Side-chain choices in an antibody Fv against a nonstructural protein

The starting design was an antibody Fv, a pair of heavy (VH) and light (VL) variable domains, and it had no reliably predicted position on its target, a nonstructural protein. Every structure here was computed, and effects on binding were estimated from the modelled interfaces rather than measured.

Target sequence: MKIFIVKDKLSNTPAGVPFFSPARESAVRDCLVQFKGHENTLNQFDLYEIGEYDAVEGRIISSDFSLICNLTQGQDLINNKLGLSRN

Starting design: VH: QVQLVQSGAEVKKPGSSVKVSCKASGGTFSDHLISWVRQAPGQGLEYLGWILPVKNLVKYNEKFKGRVTITADKSTSTAYMELSSLRSEDTAVYYCAREPEPEGFLLGDFLYWGQGTMVTVSS VL: DVVMTQSPLSLPVTLGQPASISCRSSQSLLYLGFNDLLYWFQQRPGQSPRRLIYKASDRASGVPDRFSGSGSGTDFTLKISRVEAEDVGVYYCMQGAHFPPTFGQGTKLEIK

Here is the predicted structure of the unmutated complex.
């Protein structure tokens, strides 16, 4: 399992708690679900990968913050993949 | 262990319609995209569209817009593809396919395939 | 639509020898900047397609390690290190980055 965090781009602070997801693609989906009703603010937030959880060893392996995307970019890429229009 | 079981082979006349079913078992149904793909005899694969049953949301390849209708029945875990105004070039094996992840974030990652349904269009 | 071009279209291979199939897309397949949404499917005679490779290089569960995918952006390769009799069939690349998903023409692998 990979570990992710959303950061507020303006304050450079976490916009929530870290969460688990098996892949970067699913992390974007899961993150965007949490922003339902707040879609006009997506450009203010960035998604980062910050580590990995090894459930077999019970171990967290941290890494440097690795920028995945801005949330507007994430929504646009998902829409392009699915053939959907943004809006 | 998801399984996709499709309806049996069909022979149709030009100008008619066909409706192929795809019954899912062994997992959740409504929160995954079901995609439809076809393969003409001796030829490659062609994508038709997808449905997300939980939202009753569909998307079609523009090539087939107006002729293809994709639906789902959540109570029976069954997706349907209907192709109208059939022509001889619509003769193909029709497959349903499903991604392992909910809500299509890996669209095209078809882990599960139905067995295929041969549709023959002849006069 | 993104055009997917495979080469070769016919691939006779001696048993136990390596095989290589090329796939080129008319557009970049990078998704979220990290993973190419390029897939390889195997279709044995009379069967449904079977997923071999996803995200350009990740082997699907149950796929032998003699299959490997590589490439990025627009140029991709499927390799079989030692061809076995069970590998006979047609191999398709497919892109999932730009709706609609599109397939290459297929490469027919035969033992000779």

Numbering runs sequentially along each chain. Antibody residues carry a VH or VL label, and unlabelled ones belong to the target. Each variant was built on the running best and compared with it.

The first variant combined VL leucine 32 to isoleucine, VL phenylalanine 34 to tyrosine and VL leucine 37 to isoleucine, and was a poorer predicted binder. These CDR-L1 mutations were chemically conservative, but neither design could be placed with confidence, so contacts offered no explanation.

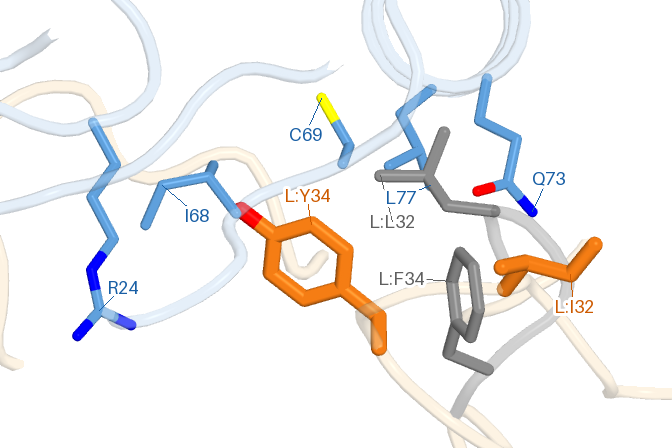
VL leucine 32 to isoleucine and phenylalanine 34 to tyrosine, overlaid near Arg24, Ile68 and Leu77, with old side chains gray, new ones orange and target residues blue. These views use one predicted model apiece and draw its polar contacts as dashes; the text follows the consensus of the predictions, so the two can differ.

VL phenylalanine 99 to aspartate was predicted to be damaging. It exchanged an aromatic ring in CDR-L3 for a small acid, again with no dependable pose to interpret. The starting design remained the running best.

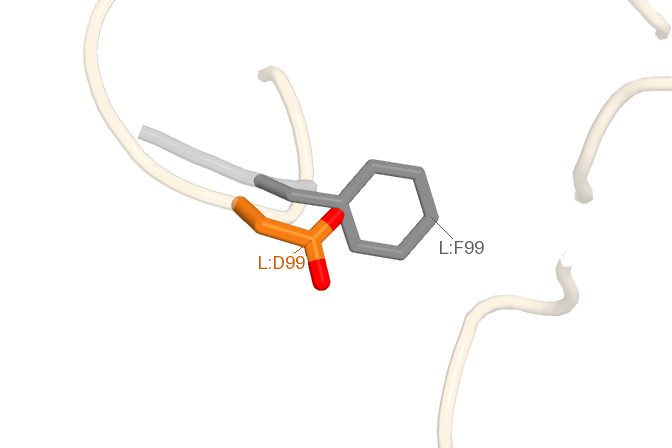
VL phenylalanine 99 to aspartate, overlaid, with no target residue close enough to draw.

VL glycine 96 to tyrosine was predicted to be advantageous and became the running best. The Fv now had a defined pose, in which this CDR-L3 tyrosine lay against Lys81 and hydrogen-bonded to it through its own backbone. A ring can rest along a lysine's hydrocarbon stem, which may have helped.

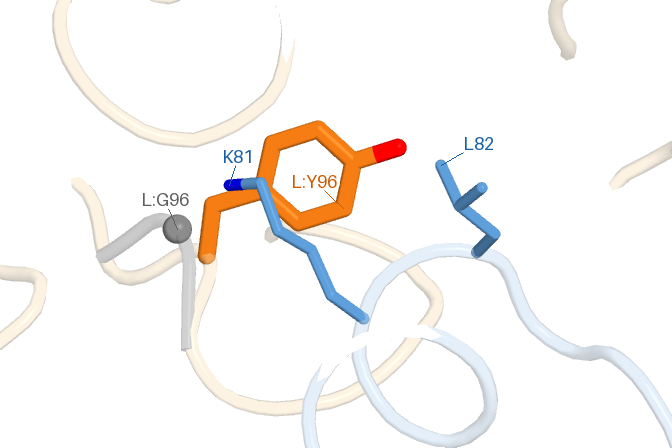
VL glycine 96 to tyrosine, with Lys81 and Leu82.

Changing VL phenylalanine 99 to valine gave a far poorer predicted binder. The phenylalanine had covered Leu82 and Gly83 while its backbone hydrogen-bonded to that of Asn80. With valine, the pose became uncertain. Valine is also hydrophobic, so the ring's size and shape probably mattered.

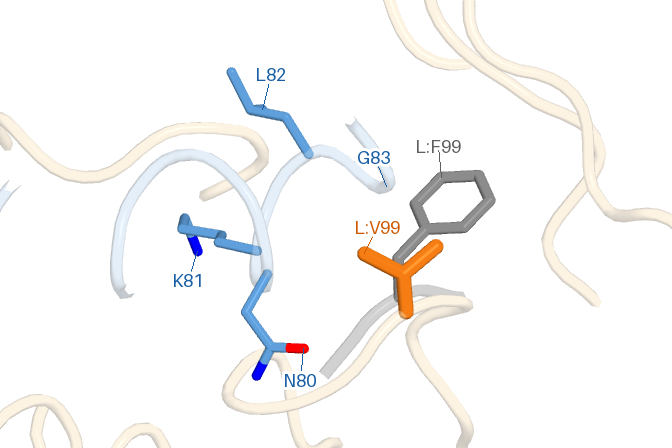
VL phenylalanine 99 to valine, overlaid near Asn80, Leu82 and Gly83.

Together, VH aspartate 109 to glutamine, VL tyrosine 31 to methionine and VL tyrosine 96 to alanine were predicted to be severely damaging. VH Asp109 in CDR-H3 had formed a salt bridge with Lys81, which VL Tyr96 also touched. VL Tyr31 had rested on Gln73 and Leu77 and hydrogen-bonded to their backbone. No reliable pose remained, and the loss could not be assigned to one mutation.

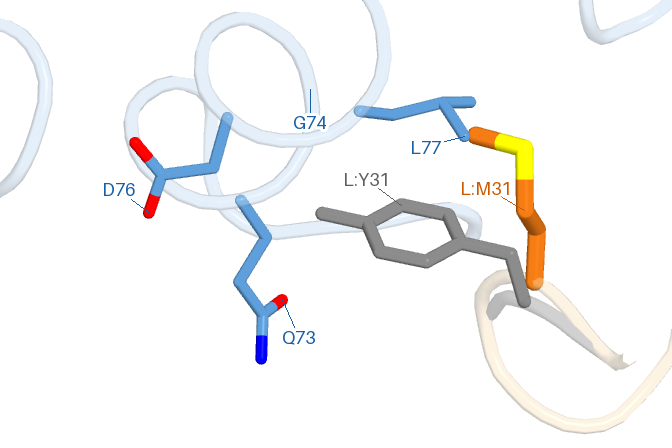
VL tyrosine 31 to methionine, overlaid near Gln73 and Leu77.

A variant carrying VL phenylalanine 34 to glutamate, VL tyrosine 96 to glycine and VL alanine 97 to valine was a better predicted binder, and all three were carried forward. VL Phe34 had lain against Arg24, Glu25 and Ile68. The glutamate instead made a salt bridge with Lys2, touched Ala23 and Arg24, and hydrogen-bonded to the Arg24 backbone.

CDR-L3 loosened: the restored VL Gly96 only grazed Lys81, and VL Val97 lacked the alanine's backbone hydrogen bond to Asn80. As the pose shifted, VL Tyr31 reached Glu25, VL Leu32 left Gln73 and met Arg24, and VH Leu106 drew back from Glu25 and Lys81. The salt bridge was a plausible contributor, but this variant did not isolate it.

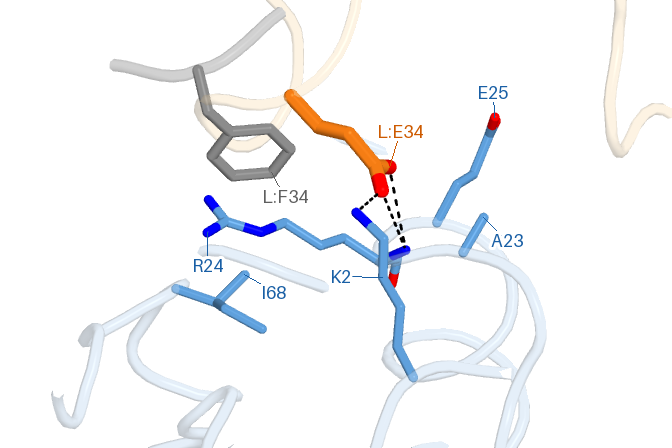
VL phenylalanine 34 to glutamate, with Lys2, Ala23 and Arg24.

Combining VH glutamate 101 to phenylalanine, VL glutamate 34 to phenylalanine and VL valine 97 to alanine produced a much poorer predicted binder, with no trustworthy pose. VH Glu101 had made no consistent target contact and VL Val97 had only brushed Asn80 and Lys81. Suspicion therefore fell on removing the Lys2 salt bridge, though the other mutations could have altered loop shape.

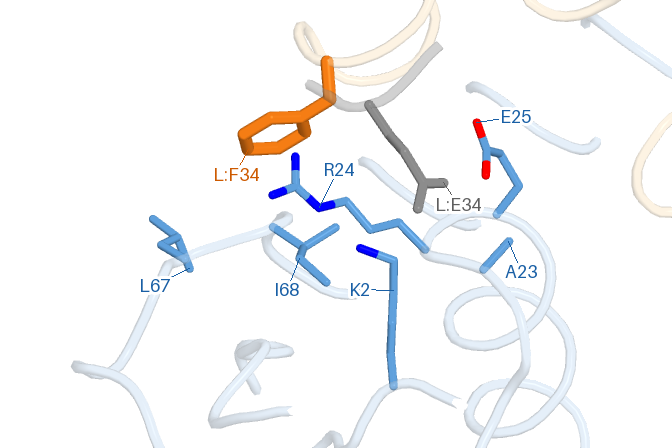
VL glutamate 34 to phenylalanine, with Lys2, Arg24 and Ile68.

VH lysine 59 to methionine was predicted to be strongly advantageous and joined the running best. The CDR-H2 lysine had touched Gly83 and hydrogen-bonded to its backbone. Methionine gave up that bond but lay against both Gly83 and Leu84. A flexible, uncharged side chain probably suited this nonpolar target loop better than a charged one.

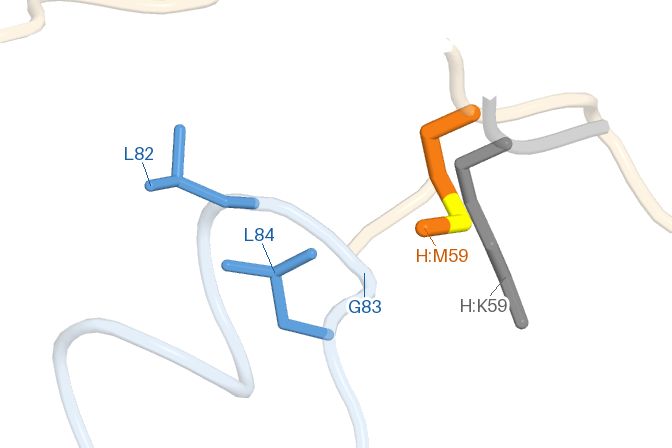
VH lysine 59 to methionine, with Leu82, Gly83 and Leu84.

With VL leucine 32 to aspartate, the Fv was a far poorer predicted binder. The leucine had nestled among Arg24, Glu25, Val28, Ile68 and Leu77, its backbone hydrogen-bonded to Arg24. The variant could not be placed reliably, plausibly because burying an acid among hydrophobic residues and beside Glu25 is costly.

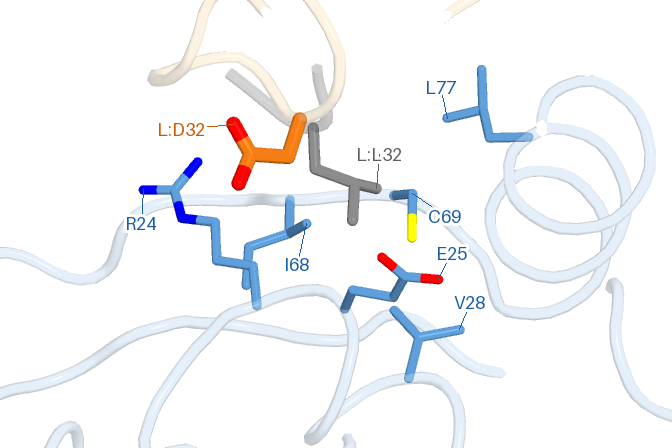
VL leucine 32 to aspartate, overlaid near Glu25, Val28, Ile68 and Leu77.

VH leucine 107 to tryptophan was predicted to be highly damaging. This CDR-H3 leucine had leaned on Leu82, and its replacement left the pose unresolved. There may have been too little room for the larger indole ring.

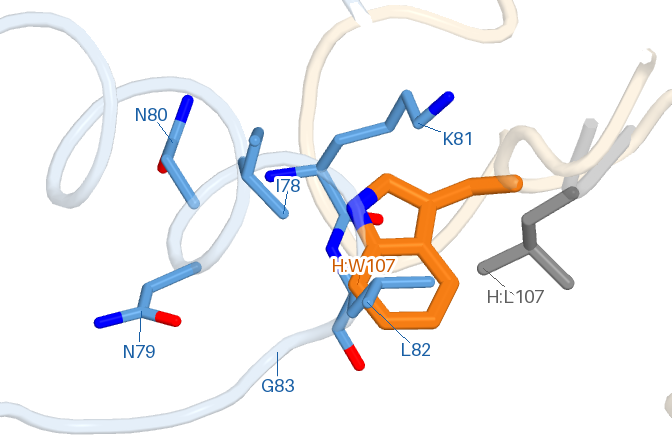
VH leucine 107 to tryptophan, overlaid near Ile78, Lys81 and Leu82.

Mutating VL tyrosine 31 to glutamine made a much poorer predicted binder. The tyrosine had spanned Glu25, Leu77 and Lys81, whereas glutamine reached only Lys81, suggesting that the ring's breadth was important. Some packing appeared elsewhere, but backbone hydrogen bonds from VH Phe105 to Lys81 and VL Gly33 to Arg24 disappeared, and VH Lys55 approached the similarly charged Lys36.

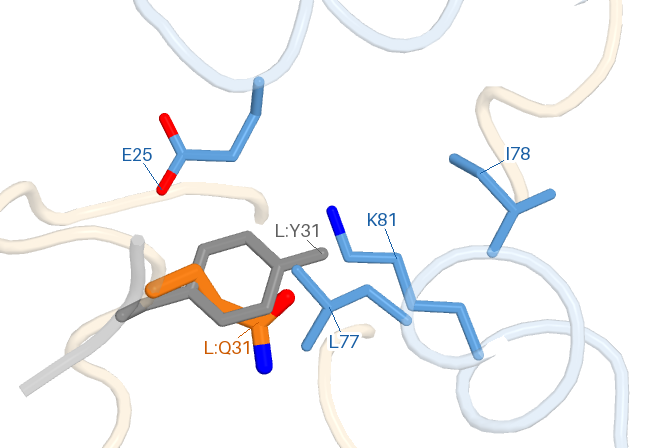
VL tyrosine 31 to glutamine, with Glu25, Leu77 and Lys81.

VL leucine 32 to glutamate was predicted to be very damaging and left no convincing pose. Glutamate is longer than aspartate, but the extra reach did not help where leucine had met Val28, Ile68 and Leu77. That pointed to charge as the likelier problem.

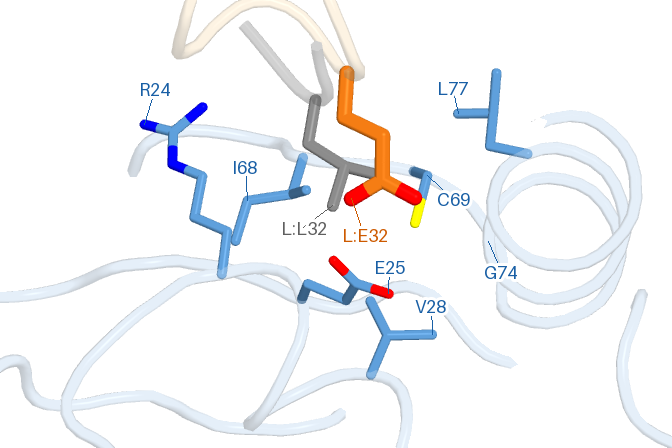
VL leucine 32 to glutamate, overlaid near Glu25, Val28, Ile68 and Leu77.

VL glutamate 34 to tyrosine yielded a far poorer predicted binder. Tyrosine stayed against Arg24 but lost both the hydrogen bond to its backbone and the Lys2 salt bridge. Glu25 gained a hydrogen bond from VL Asn35 and a salt bridge with VL Lys55, which apparently did not compensate.

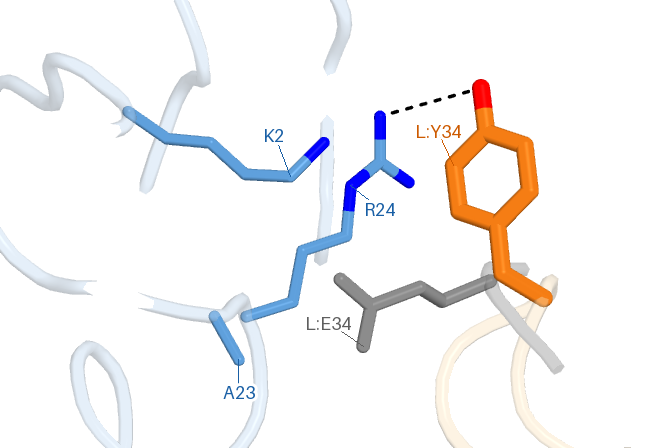
VL glutamate 34 to tyrosine, with Lys2, Ala23 and Arg24.

At the same position, VL glutamate 34 to tryptophan was predicted to be severely damaging. The indole touched Arg24 and Ile68, while VH Leu107 gained contact with Lys81 and the VL Val97 backbone bonded to Asn80. Once more, added contact seemed a poor exchange for the glutamate's polar interactions.

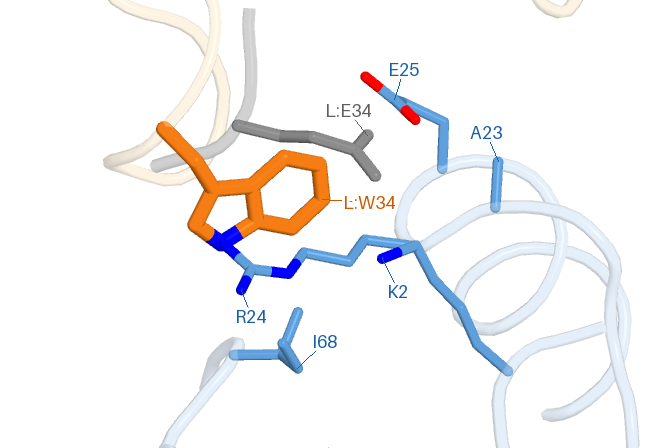
VL glutamate 34 to tryptophan, with Lys2, Arg24 and Ile68.

VH leucine 106 to glutamate was predicted to be tolerated, ranking about level with the running best, and was not kept. The leucine had only skimmed Lys81, and the glutamate sat near the negative Glu25 without apparent cost. This CDR-H3 position probably contributed little either way.

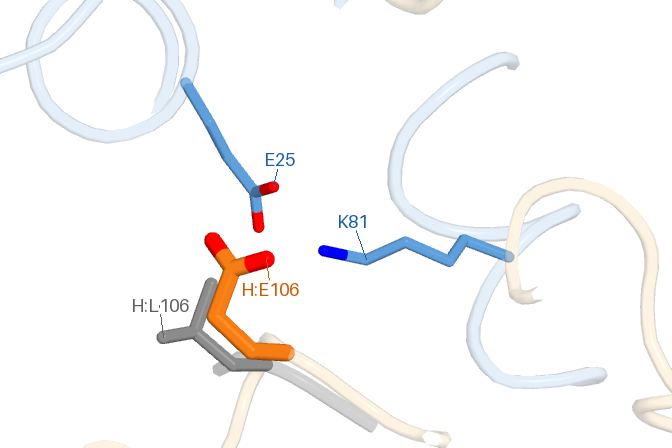
VH leucine 106 to glutamate, with Glu25 and Lys81.

The variant with VL tyrosine 31 to lysine was a much poorer predicted binder. Lysine might have been expected to pair with Glu25, but the Fv adopted a different pose in which it merely grazed Val33 and Gln34. As with glutamine, losing the ring across Glu25, Leu77 and Lys81 was a likely cause.

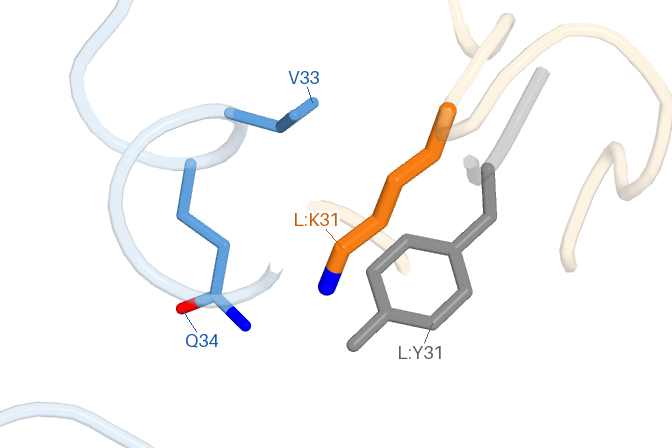
VL tyrosine 31 to lysine, overlaid near Val33 and Gln34.

VL glycine 33 to proline, VL glutamate 34 to phenylalanine and VL valine 97 to alanine were jointly predicted to be highly damaging, leaving the pose uncertain. The VL Gly33 backbone had hydrogen-bonded to Arg24, VL Glu34 had paired with Lys2, and VL Val97 had made only glancing contact. Proline restricts loop shape and lacks a backbone NH, but its share of the effect could not be separated.

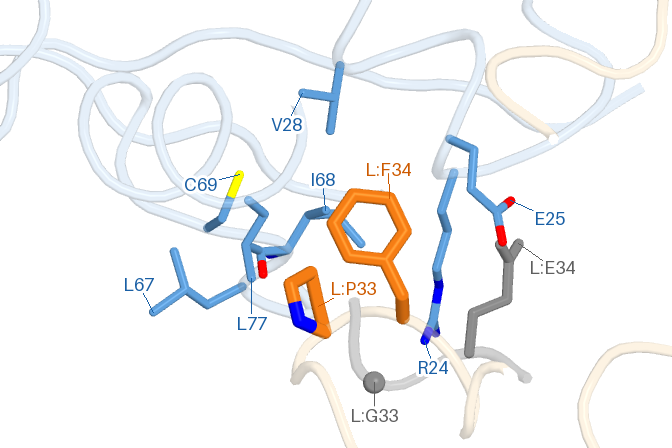
VL glutamate 34 to phenylalanine and glycine 33 to proline, with Arg24, Val28 and Ile68.

On its own, VL glutamate 34 to phenylalanine gave a far poorer predicted binder. The ring packed widely, against Arg24, Glu25, Val28, Ile68, Cys69 and Leu77. However, the glutamate's polar interactions were gone, VL Leu32 lost its hold on Arg24, and VH Phe105 lost its backbone bond to Lys81. The ring may have competed for a patch that VL Leu32 already filled.

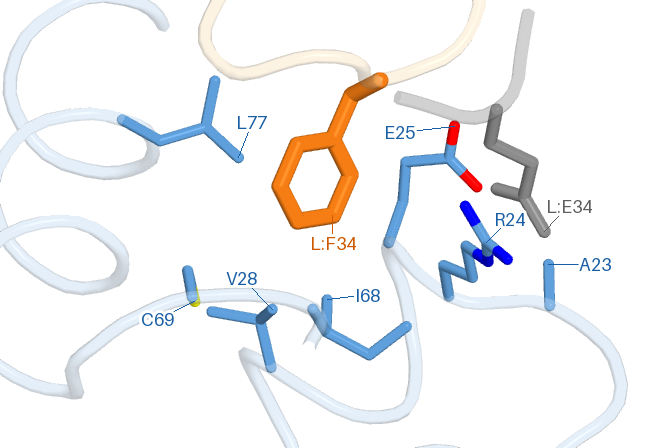
VL glutamate 34 to phenylalanine, with Arg24, Val28, Ile68 and Leu77.

The best design overall differed from the start by VH lysine 59 to methionine, VL phenylalanine 34 to glutamate and VL alanine 97 to valine. It was a far better predicted binder than the starting design, although confidence in its modelled interface was only moderate.

Final design: VH: QVQLVQSGAEVKKPGSSVKVSCKASGGTFSDHLISWVRQAPGQGLEYLGWILPVKNLVMYNEKFKGRVTITADKSTSTAYMELSSLRSEDTAVYYCAREPEPEGFLLGDFLYWGQGTMVTVSS VL: DVVMTQSPLSLPVTLGQPASISCRSSQSLLYLGENDLLYWFQQRPGQSPRRLIYKASDRASGVPDRFSGSGSGTDFTLKISRVEAEDVGVYYCMQGVHFPPTFGQGTKLEIK

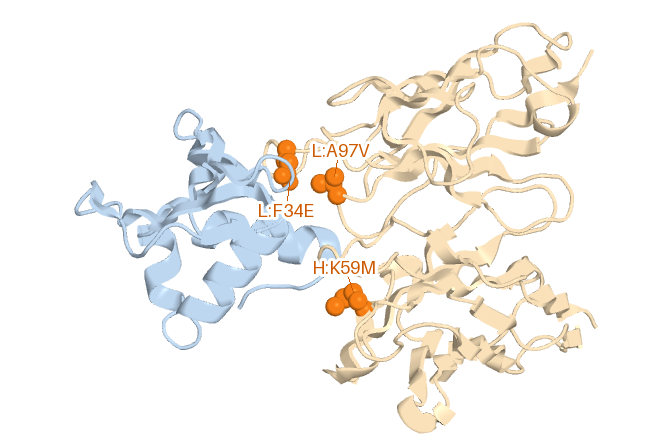
The whole final complex, with the target pale blue, the binder pale orange and side chains that differ from the start as orange spheres.

The predictions favored a binder that gripped two parts of this target. At one, CDR-L1 supplied a broad aromatic ring at VL 31 across Glu25, Leu77 and Lys81, a hydrophobic leucine at VL 32 against Val28, Ile68 and Leu77, and a glutamate at VL 34 for Lys2 and the Arg24 backbone. At the other, from Asn80 to Leu84, they favored nonpolar side chains of the appropriate size: methionine at VH 59, leucine at VH 107 and phenylalanine at VL 99. VH Trp50, VH Phe105 and VL His98 also engaged that stretch but were never varied. Valine at VL 97 was never tested alone, and VH 106 tolerated an acid.

The predictions disfavored acids at VL 32, aromatics in place of glutamate at VL 34, glutamine or lysine at VL 31, smaller side chains at VL 99, lysine at VH 59 and tryptophan at VH 107. They favored matching each side chain to the chemistry of its patch over simply adding contact.